Mutations in a nanobody against dethiobiotin synthetase BioD

A protein surface made of helices and loops sets a mixed chemical problem. Nonpolar patches benefit from being covered, while the charged and polar groups beside them give up water only at a cost, unless a partner replaces it. How should a binder meet both demands?

The target is the ATP-dependent dethiobiotin synthetase BioD from Chitinophaga: MNNIFITGIGTGVGKTIASACVAEALGANYWKPVQAGLQDVTDSQTLRALLSDNTRVKEELYRLRMPASPHLAAAREGITLQEDRIVQRAQELQQPDVPLVIEGAGGLMVPLNKKVFTIDLIKALGARTIIVAQNYLGSINHCLLTAMALRQAEIPVIGWIFSGDHHSNEDDIVGWSQYPRIARIPRVRKVTREFVSMQAELLQPALLQYLSGDGH

The starting nanobody is: QLQLVESGGGLVQPGGSLRLSCAASGFTFSENTMAWVRQPHGKGLEYIATIVRTEGLTWYSDSVKGRFTISRDNAKNTLYLQMNSLKPEDTAMYYCARLRPGAGLRNSLYKGQGTQVTVSS

Computed backbone of the complex, before any changes:
């Protein structure tokens, strides 16, 4: 099982574009198990536009109308999101030598239901995690809290992807967390397939090194 | 038939320099991202430098940043690695490699036969 979970220090930190770049770099399948909000372009629709092979984008397990936290959106429709169903579907999506890149909703403490948080799902999936960060007032605190939660839960972390142009604090975050830097993905006015392809080429060496254990 | 042939390795004293070359054939060189990887004796592969399809975009590992320079000549189908300020820990077999995003883990790296670099007094 080769599950890679893309999580963030918060909502809107660039997880979807980071997921596209990671999936493109690895030739991986992409899956967002829970989509909340269907009126605008979904994360899966974005991934289909950005990946060189859009057949790698797998269908969501839960598609919820309300753009809210997953547990609230599901409750609005009389649905309880079930961790064991998500885990079972991830197993069904496994392919030999093809990683599965799984994009989470928000950060680690986003509830799926009254009993299960995103961090519990990551552990149940047996996933290695990539943490997506953006620089904003208070983001160091969010980075370090995210790193602490993953370490306490004993979830393996591949490393950081820093999204955006101004990251004067990257070395401190890497040093304090003891998780390596995979890449910085710059901010652009329009994210295109060509942009994702270029970022995938740049981040691939670090990603392969940390996944293979050759980087130790 | 795809081929990557490295040259320019050898024995050099600490602080010295070497320039590695890689002749590429059997594929459209200018459309491919190229890399140098190295393998110290008894150790795993280390990715050390990458150059994307355009010559201006590069990546370097922290172990070589500031000392090594990757470059390419698309007209000659040749990849280069300029290695300066060499250290004993740079001793390794050096491979020219082609990287293919989207090709799957098995097919993402193709490497040549390698050229040995030994840094010792």
């Amino acid at each position: 099982m080769n599950n890679i979970f893309i999580t963030g220090i918060g909502t809107g930190v660039g997880k979807t574009i980071a997921s596209a770049c990671v999936a493109e770099a690895l030739g991986a399948n992409y899956w967002k198990p829970v989509q909340a909000g269907l009126q605008d372009v979904t994360d899966s629709q974005t991934l289909r536009a950005l990946l060189s092979d859009n057949t790698r984008v797998k269908e969501e397990l839960y598609r919820l109308r309300m753009p809210a936290s997953p547990h609230l959106a599901a409750a609005r429709e009389g649905i309880t999101l079930q961790e064991d169903r998500i885990v079972q579907r991830a197993q069904e999506l496994q392919q030999p030598d093809v990683p599965l890149v799984i994009e989470g909703a928000g950060g680690l403490m986003v509830p799926l239901n009254k009993k299960v948080f995103t961090i519990d799902l990551i552990k149940a999936l047996g996933a290695r995690t990539i943490i997506v960060a953006q620089n904003y007032l208070g983001s160091i605190n969010h980075c370090l809290l995210t790193a602490m939660a993953l370490r306490q839960a004993e979830i393996p972390v591949i490393g950081w992807i820093f999204s955006g142009d101004h990251h004067s604090n990257e070395d401190d975050i890497v040093g304090w967390s003891q998780y390596p830097r995979i890449a910085r993905i710059p901010r652009v006015r329009k994210v295109t397939r060509e942009f994702v392809s270029m970022q995938a080429e740049l981040l691939q060496p670090a990603l392969l090194q940390y996944l293979s254990g050759d980087g130790h | 038939q795809l081929q990557l042939v490295e040259s320019g390795g050898g024995l050099v004293q600490p602080g010295g320099s070497l320039r590695l070359s890689c002749a590429a054939s059997g594929f459209t060189f200018s459309e491919n991202t190229m890399a140098w990887v190295r393998q110290p004796h008894g150790k795993g592969l280390e990715y050390i430098a990458t150059i994307v399809r355009t010559e201006g975009l590069t990546w370097y590992s922290d172990s070589v940043k500031g000392r090594f320079t990757i470059s390419r000549d698309n007209a000659k189908n040749t990849l280069y690695l300029q290695m300066n300020s060499l250290k004993p820990e740079d001793t390794a077999m050096y491979y020219c490699a082609r990287l293919r995003p989207g090709a799957g883990l098995r097919n993402s790296l193709y490497k040549g036969q390698g050229t040995q670099v030994t840094v010792s007094s």

Every structure and every verdict on binding here is computed, not measured. Numbering runs sequentially along each chain rather than by an antibody scheme, and CDR1, CDR2 and CDR3 are the nanobody's binding loops. Each step mutates the best design so far and is compared with it.

1. Q: The starting design has no reliable pose on the target, so binder T33, at the end of CDR1, has no known partner. What does T33→V do? A: Predicted binding is about the same, and threonine stays. V33 lies against target E201, but this contact, which comes with swapping a hydroxyl for a methyl, brings no clear advantage.

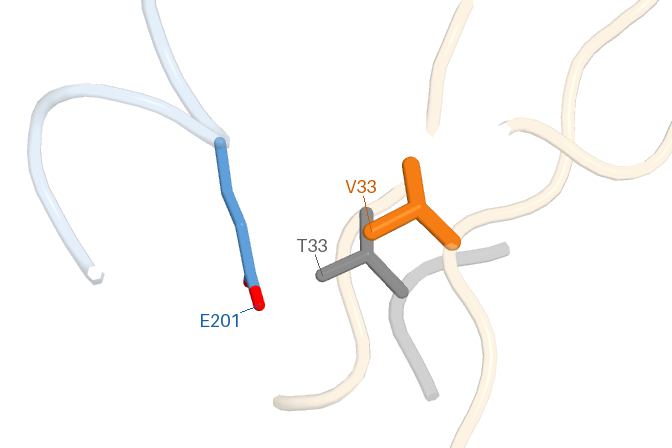
Binder T33→V beside target E201, with the old side chain gray, the new one orange and the target's residues blue. The close-ups each come from a single predicted structure, whose polar contacts are dashed; the discussion ignores those that don't recur across predictions.

2. Q: Binder L99, near the base of CDR3, also lacks established contacts. What follows from L99→H? A: The mutant is a poorer predicted binder and still has no settled pose. A polar ring may support the loop less well than leucine, though no contacts show this.

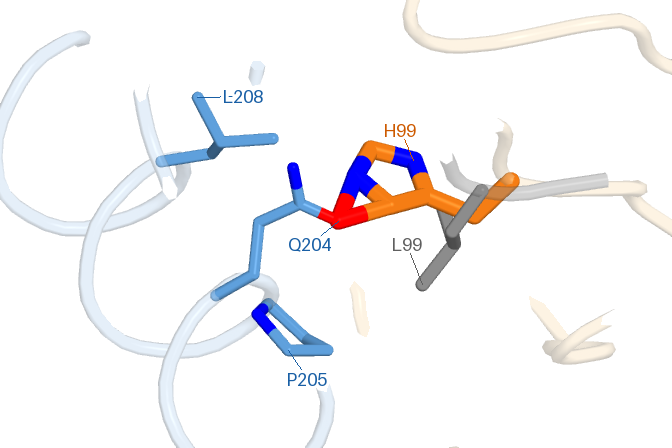
Binder L99→H with target Q204, P205 and L208.

3. Q: What if R53→D reverses a charge in the binder's CDR2, where the arginine has no known partner yet? A: The result is a predicted loss. Placement remains uncertain, so we can only suppose that arginine's reach or positive charge is useful.

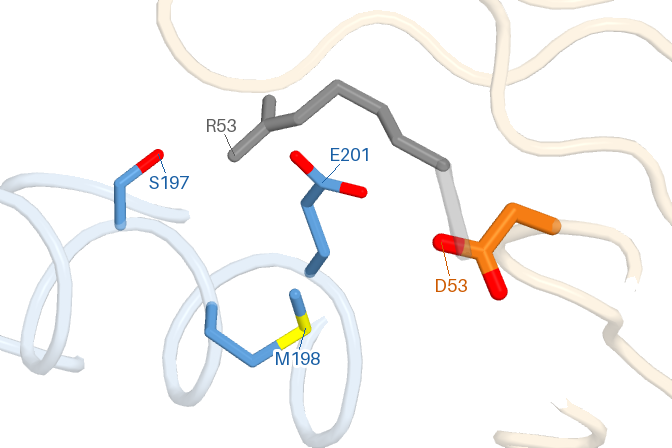
Binder R53→D with target S197, M198 and E201.

4. Q: Binder T50 sits on the strand leading into CDR2, its contacts undefined. How does T50→V fare? A: The prediction is essentially unchanged, and the mutation is not kept. No dependable pose emerges. Valine is close to threonine in size and branching, which may explain the tolerance.

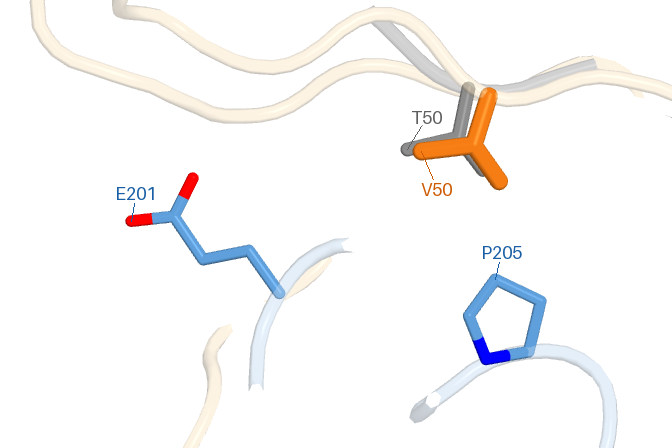
Binder T50→V with target E201 and P205.

5. Q: Suppose all three loops of the still unplaced binder change, through T33→N, R53→A and R100→T? A: This gives a poorer predicted binder, again without a trustworthy pose. Removing two positive charges could matter, but the mutations cannot be judged separately.

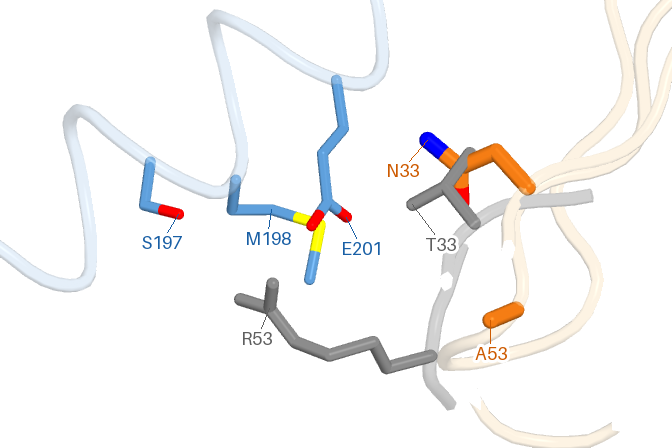
Binder T33→N and R53→A with target S197, M198 and E201.

6. Q: T50→L and V52→L add nonpolar bulk around CDR2, while L99→T puts a smaller, polar residue in CDR3. With no contacts to guide us, what should we expect? A: Together they bring a predicted loss. The pose is unresolved, so the structure offers no explanation.

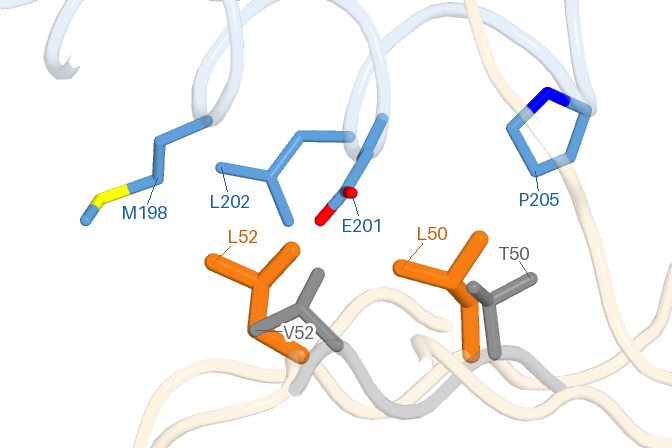
Binder V52→L and T50→L with target M198, E201, L202 and P205.

7. Q: Back at binder T33, still without an assigned partner, what does T33→E do? A: Glutamate makes a poorer predicted binder, with no reliable placement. Since valine here lies against target E201, repulsion between two carboxylates is a plausible reason.

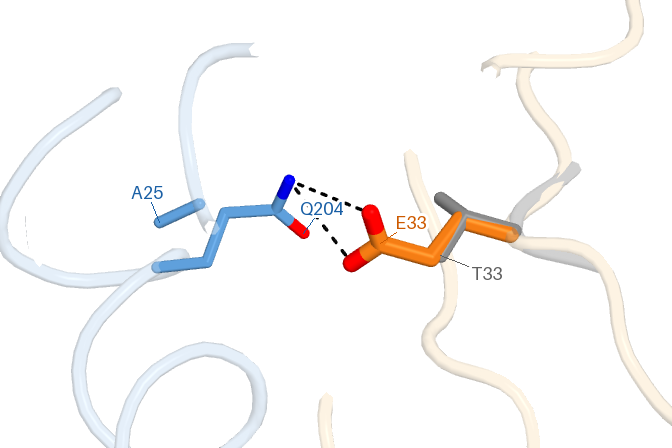
Binder T33→E with target A25 and Q204, the old binder superimposed on the new pose.

8. Q: How about T50→I, R53→L and L99→V, which leave branched hydrocarbons at three binder positions whose contacts are unknown? A: A predicted loss follows, and the pose stays uncertain. Each design lacking R53 has fared poorly, which hints at its value, although the other mutations may contribute here.

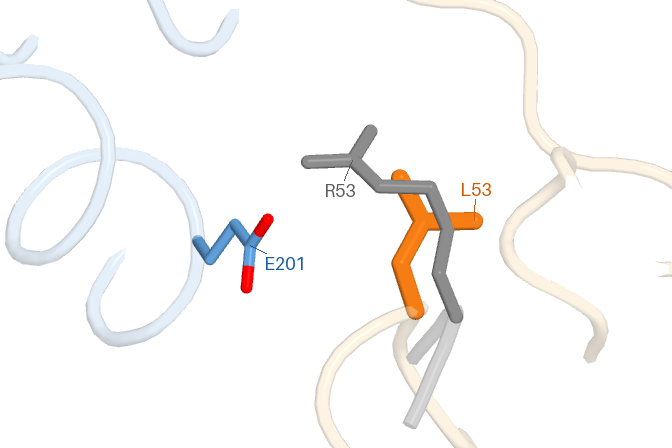
Binder R53→L with target E201, the old binder superimposed on the new pose.

9. Q: Binder V52 is a small CDR2 residue with no defined contact so far. What comes of V52→R? A: The mutant is a poorer predicted binder, so the starting sequence remains the best design so far. A long, charged side chain may be hard to accommodate, but there is no dependable pose to check.

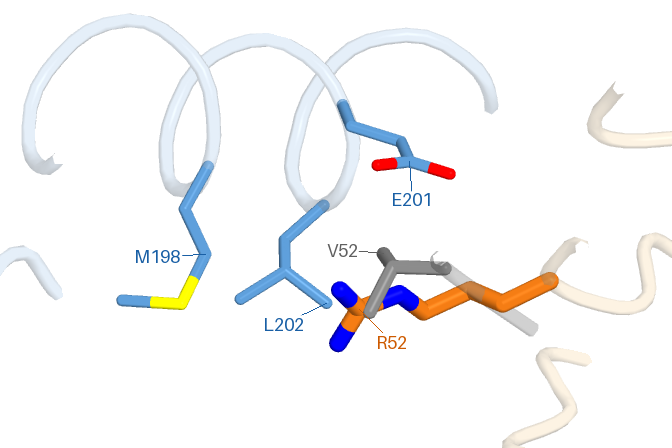
Binder V52→R with target M198, E201 and L202.

10. Q: Farther along CDR2, binder L57 likewise has no assigned partner. What does L57→P do? A: It yields a predicted gain and is carried forward. The nanobody now has a credible pose, with P57 against target L202. Proline restricts the backbone, so it may favor a loop shape that suits this helix.

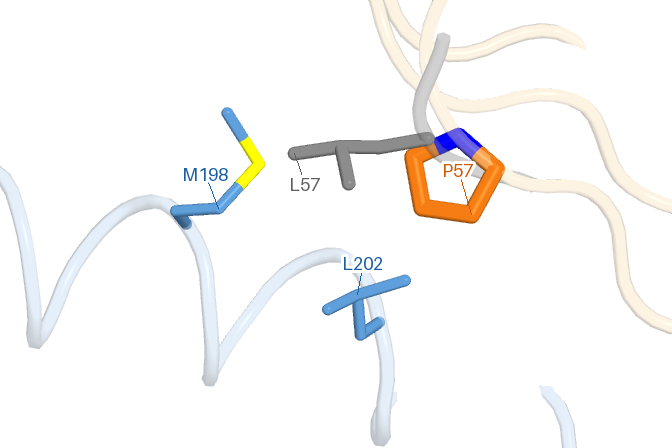
Binder L57→P with target M198 and L202.

11. Q: In this pose, binder T33 hydrogen-bonds to target E201, binder T50 rests on target P205, and binder V52 touches target M198, E201 and L202. What happens with T33→R, T50→V and V52→R? A: The predicted loss is large, and the pose is no longer reliable. Arginine might seem a natural partner for E201, but two long side chains probably crowd a place where small ones fit. Earlier, V52→R alone gives a predicted loss and T50→V is neutral, while T33→R has no separate test.

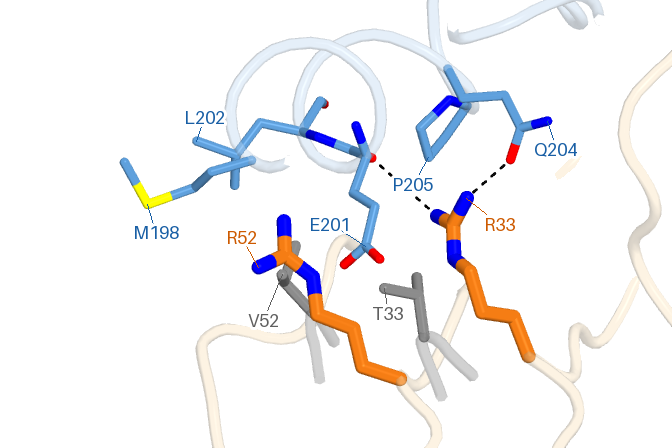
Binder T33→R and V52→R with target M198, E201, L202, Q204 and P205.

12. Q: What if V52→F alone puts an aromatic ring where the binder's valine meets target M198, E201 and L202? A: The design is a poorer predicted binder and is set aside. Its placement becomes uncertain, suggesting that the ring is hard to fit in this version of the interface.

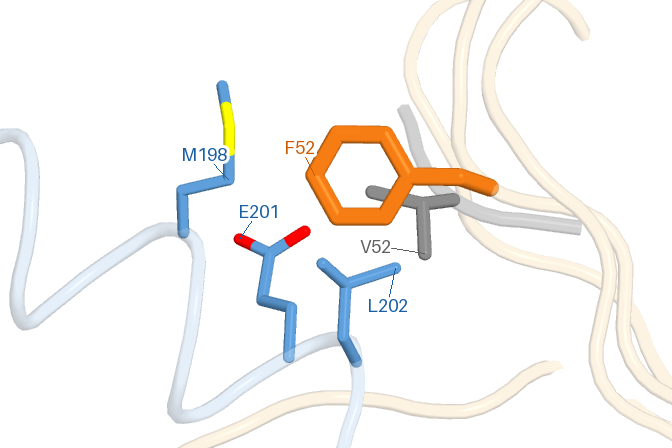
Binder V52→F with target M198, E201 and L202.

13. Q: Binder V52 has those same contacts. In CDR3, binder P101 touches target A25 and E201, and binder R106 forms a salt bridge with target D97. What do V52→F, P101→I and R106→K do together? A: They make a far better predicted binder, and all three are kept. F52 lies on target E201 and L202, while I101 spreads across target E24, A25, S197, A200, E201 and Q204. K106 touches D97 without the salt bridge, and binder L105 gains a hydrogen bond between its backbone and that of D97. A salt bridge from binder R53 to target E194 disappears. Replacing proline may let CDR3 rearrange and settle isoleucine between two target helices, though no variant isolates this. Since V52→F alone is a predicted loss, its effect seems either to depend on its companions or to be outweighed by them.

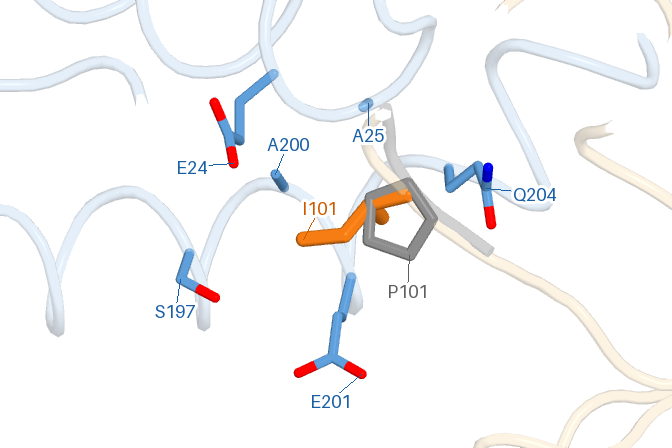
Binder P101→I with target E24, A25, S197, A200, E201 and Q204.

14. Q: Binder P57 now only grazes target L202. How does P57→R compare? A: It brings a predicted gain and becomes the best design so far. R57 rests against L202, and binder L45, in the framework, gains a hydrogen bond from its backbone to target S212. Arginine's long hydrocarbon stem may reach the leucine better, and proline's restraint may matter less after the mutations of step 13.

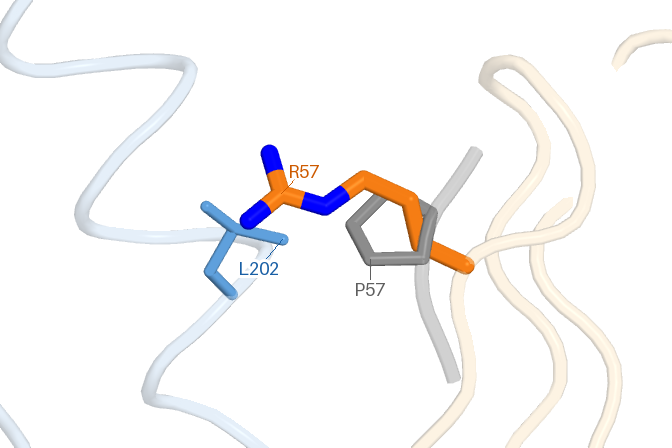
Binder P57→R with target L202.

15. Q: Binder W59, just beyond CDR2, covers target P205, A206 and Q209. What is the effect of W59→Q? A: Predicted binding holds about level, and tryptophan stays. Q59 hydrogen-bonds to the backbone of target L202, while binder Y47 and S108 gain contacts with target P205 and L208, respectively. In exchange, binder F52 leaves target P205, binder L45 loses its bond to target S212, and binder L105 loses a backbone bond to target L26. These changes appear to cancel.

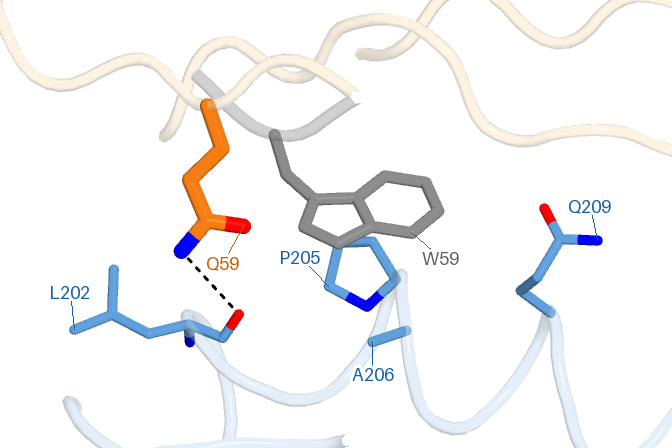
Binder W59→Q with target L202, P205, A206 and Q209.

The best design overall comes from step 14 and carries V52→F, L57→R, P101→I and R106→K. It is a far better predicted binder than the start, and its interface is modelled with confidence.

Its sequence is: QLQLVESGGGLVQPGGSLRLSCAASGFTFSENTMAWVRQPHGKGLEYIATIFRTEGRTWYSDSVKGRFTISRDNAKNTLYLQMNSLKPEDTAMYYCARLRIGAGLKNSLYKGQGTQVTVSS

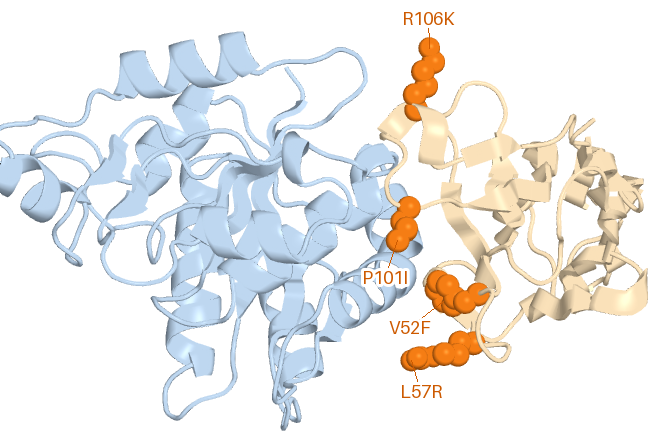
The final complex, with the target pale blue, the binder pale orange and the side chains that differ from the start as orange spheres.

So what does this target want? The predictions favor covering the target helix from S197 to S212 while CDR3 reaches the neighboring helix and loop. Binder I101 supplies a branched nonpolar side chain between the helices. Much of the nearby hydrogen bonding uses the binder's backbone: R100 bonds to target Q204, G102 to target E24 and R56, G104 to target L26, and L105 to target L26 and D97. Binder L105 also touches target P99, and binder K106 lies against target D97.

Along the helix, the models favor arginine at binder 53, which forms a salt bridge with target E201, and, in the final setting, a long side chain at binder 57 to reach target L202. Small residues suit binder 33 and 50. Binder F52 covers target E201, L202 and P205, but is supported only alongside the CDR3 mutations. From the framework, binder Y47 covers target L208 and Q209, and the backbone of binder L45 bonds to target S212. Binder 59 accepts either tryptophan's broad ring or glutamine's hydrogen bond.

The predictions argue against acidic residues at binder 33 or 53, arginine at 52 and histidine at 99. They also favor judging each residue in context, since proline at 57 is a predicted gain in one design and is bettered by arginine in another.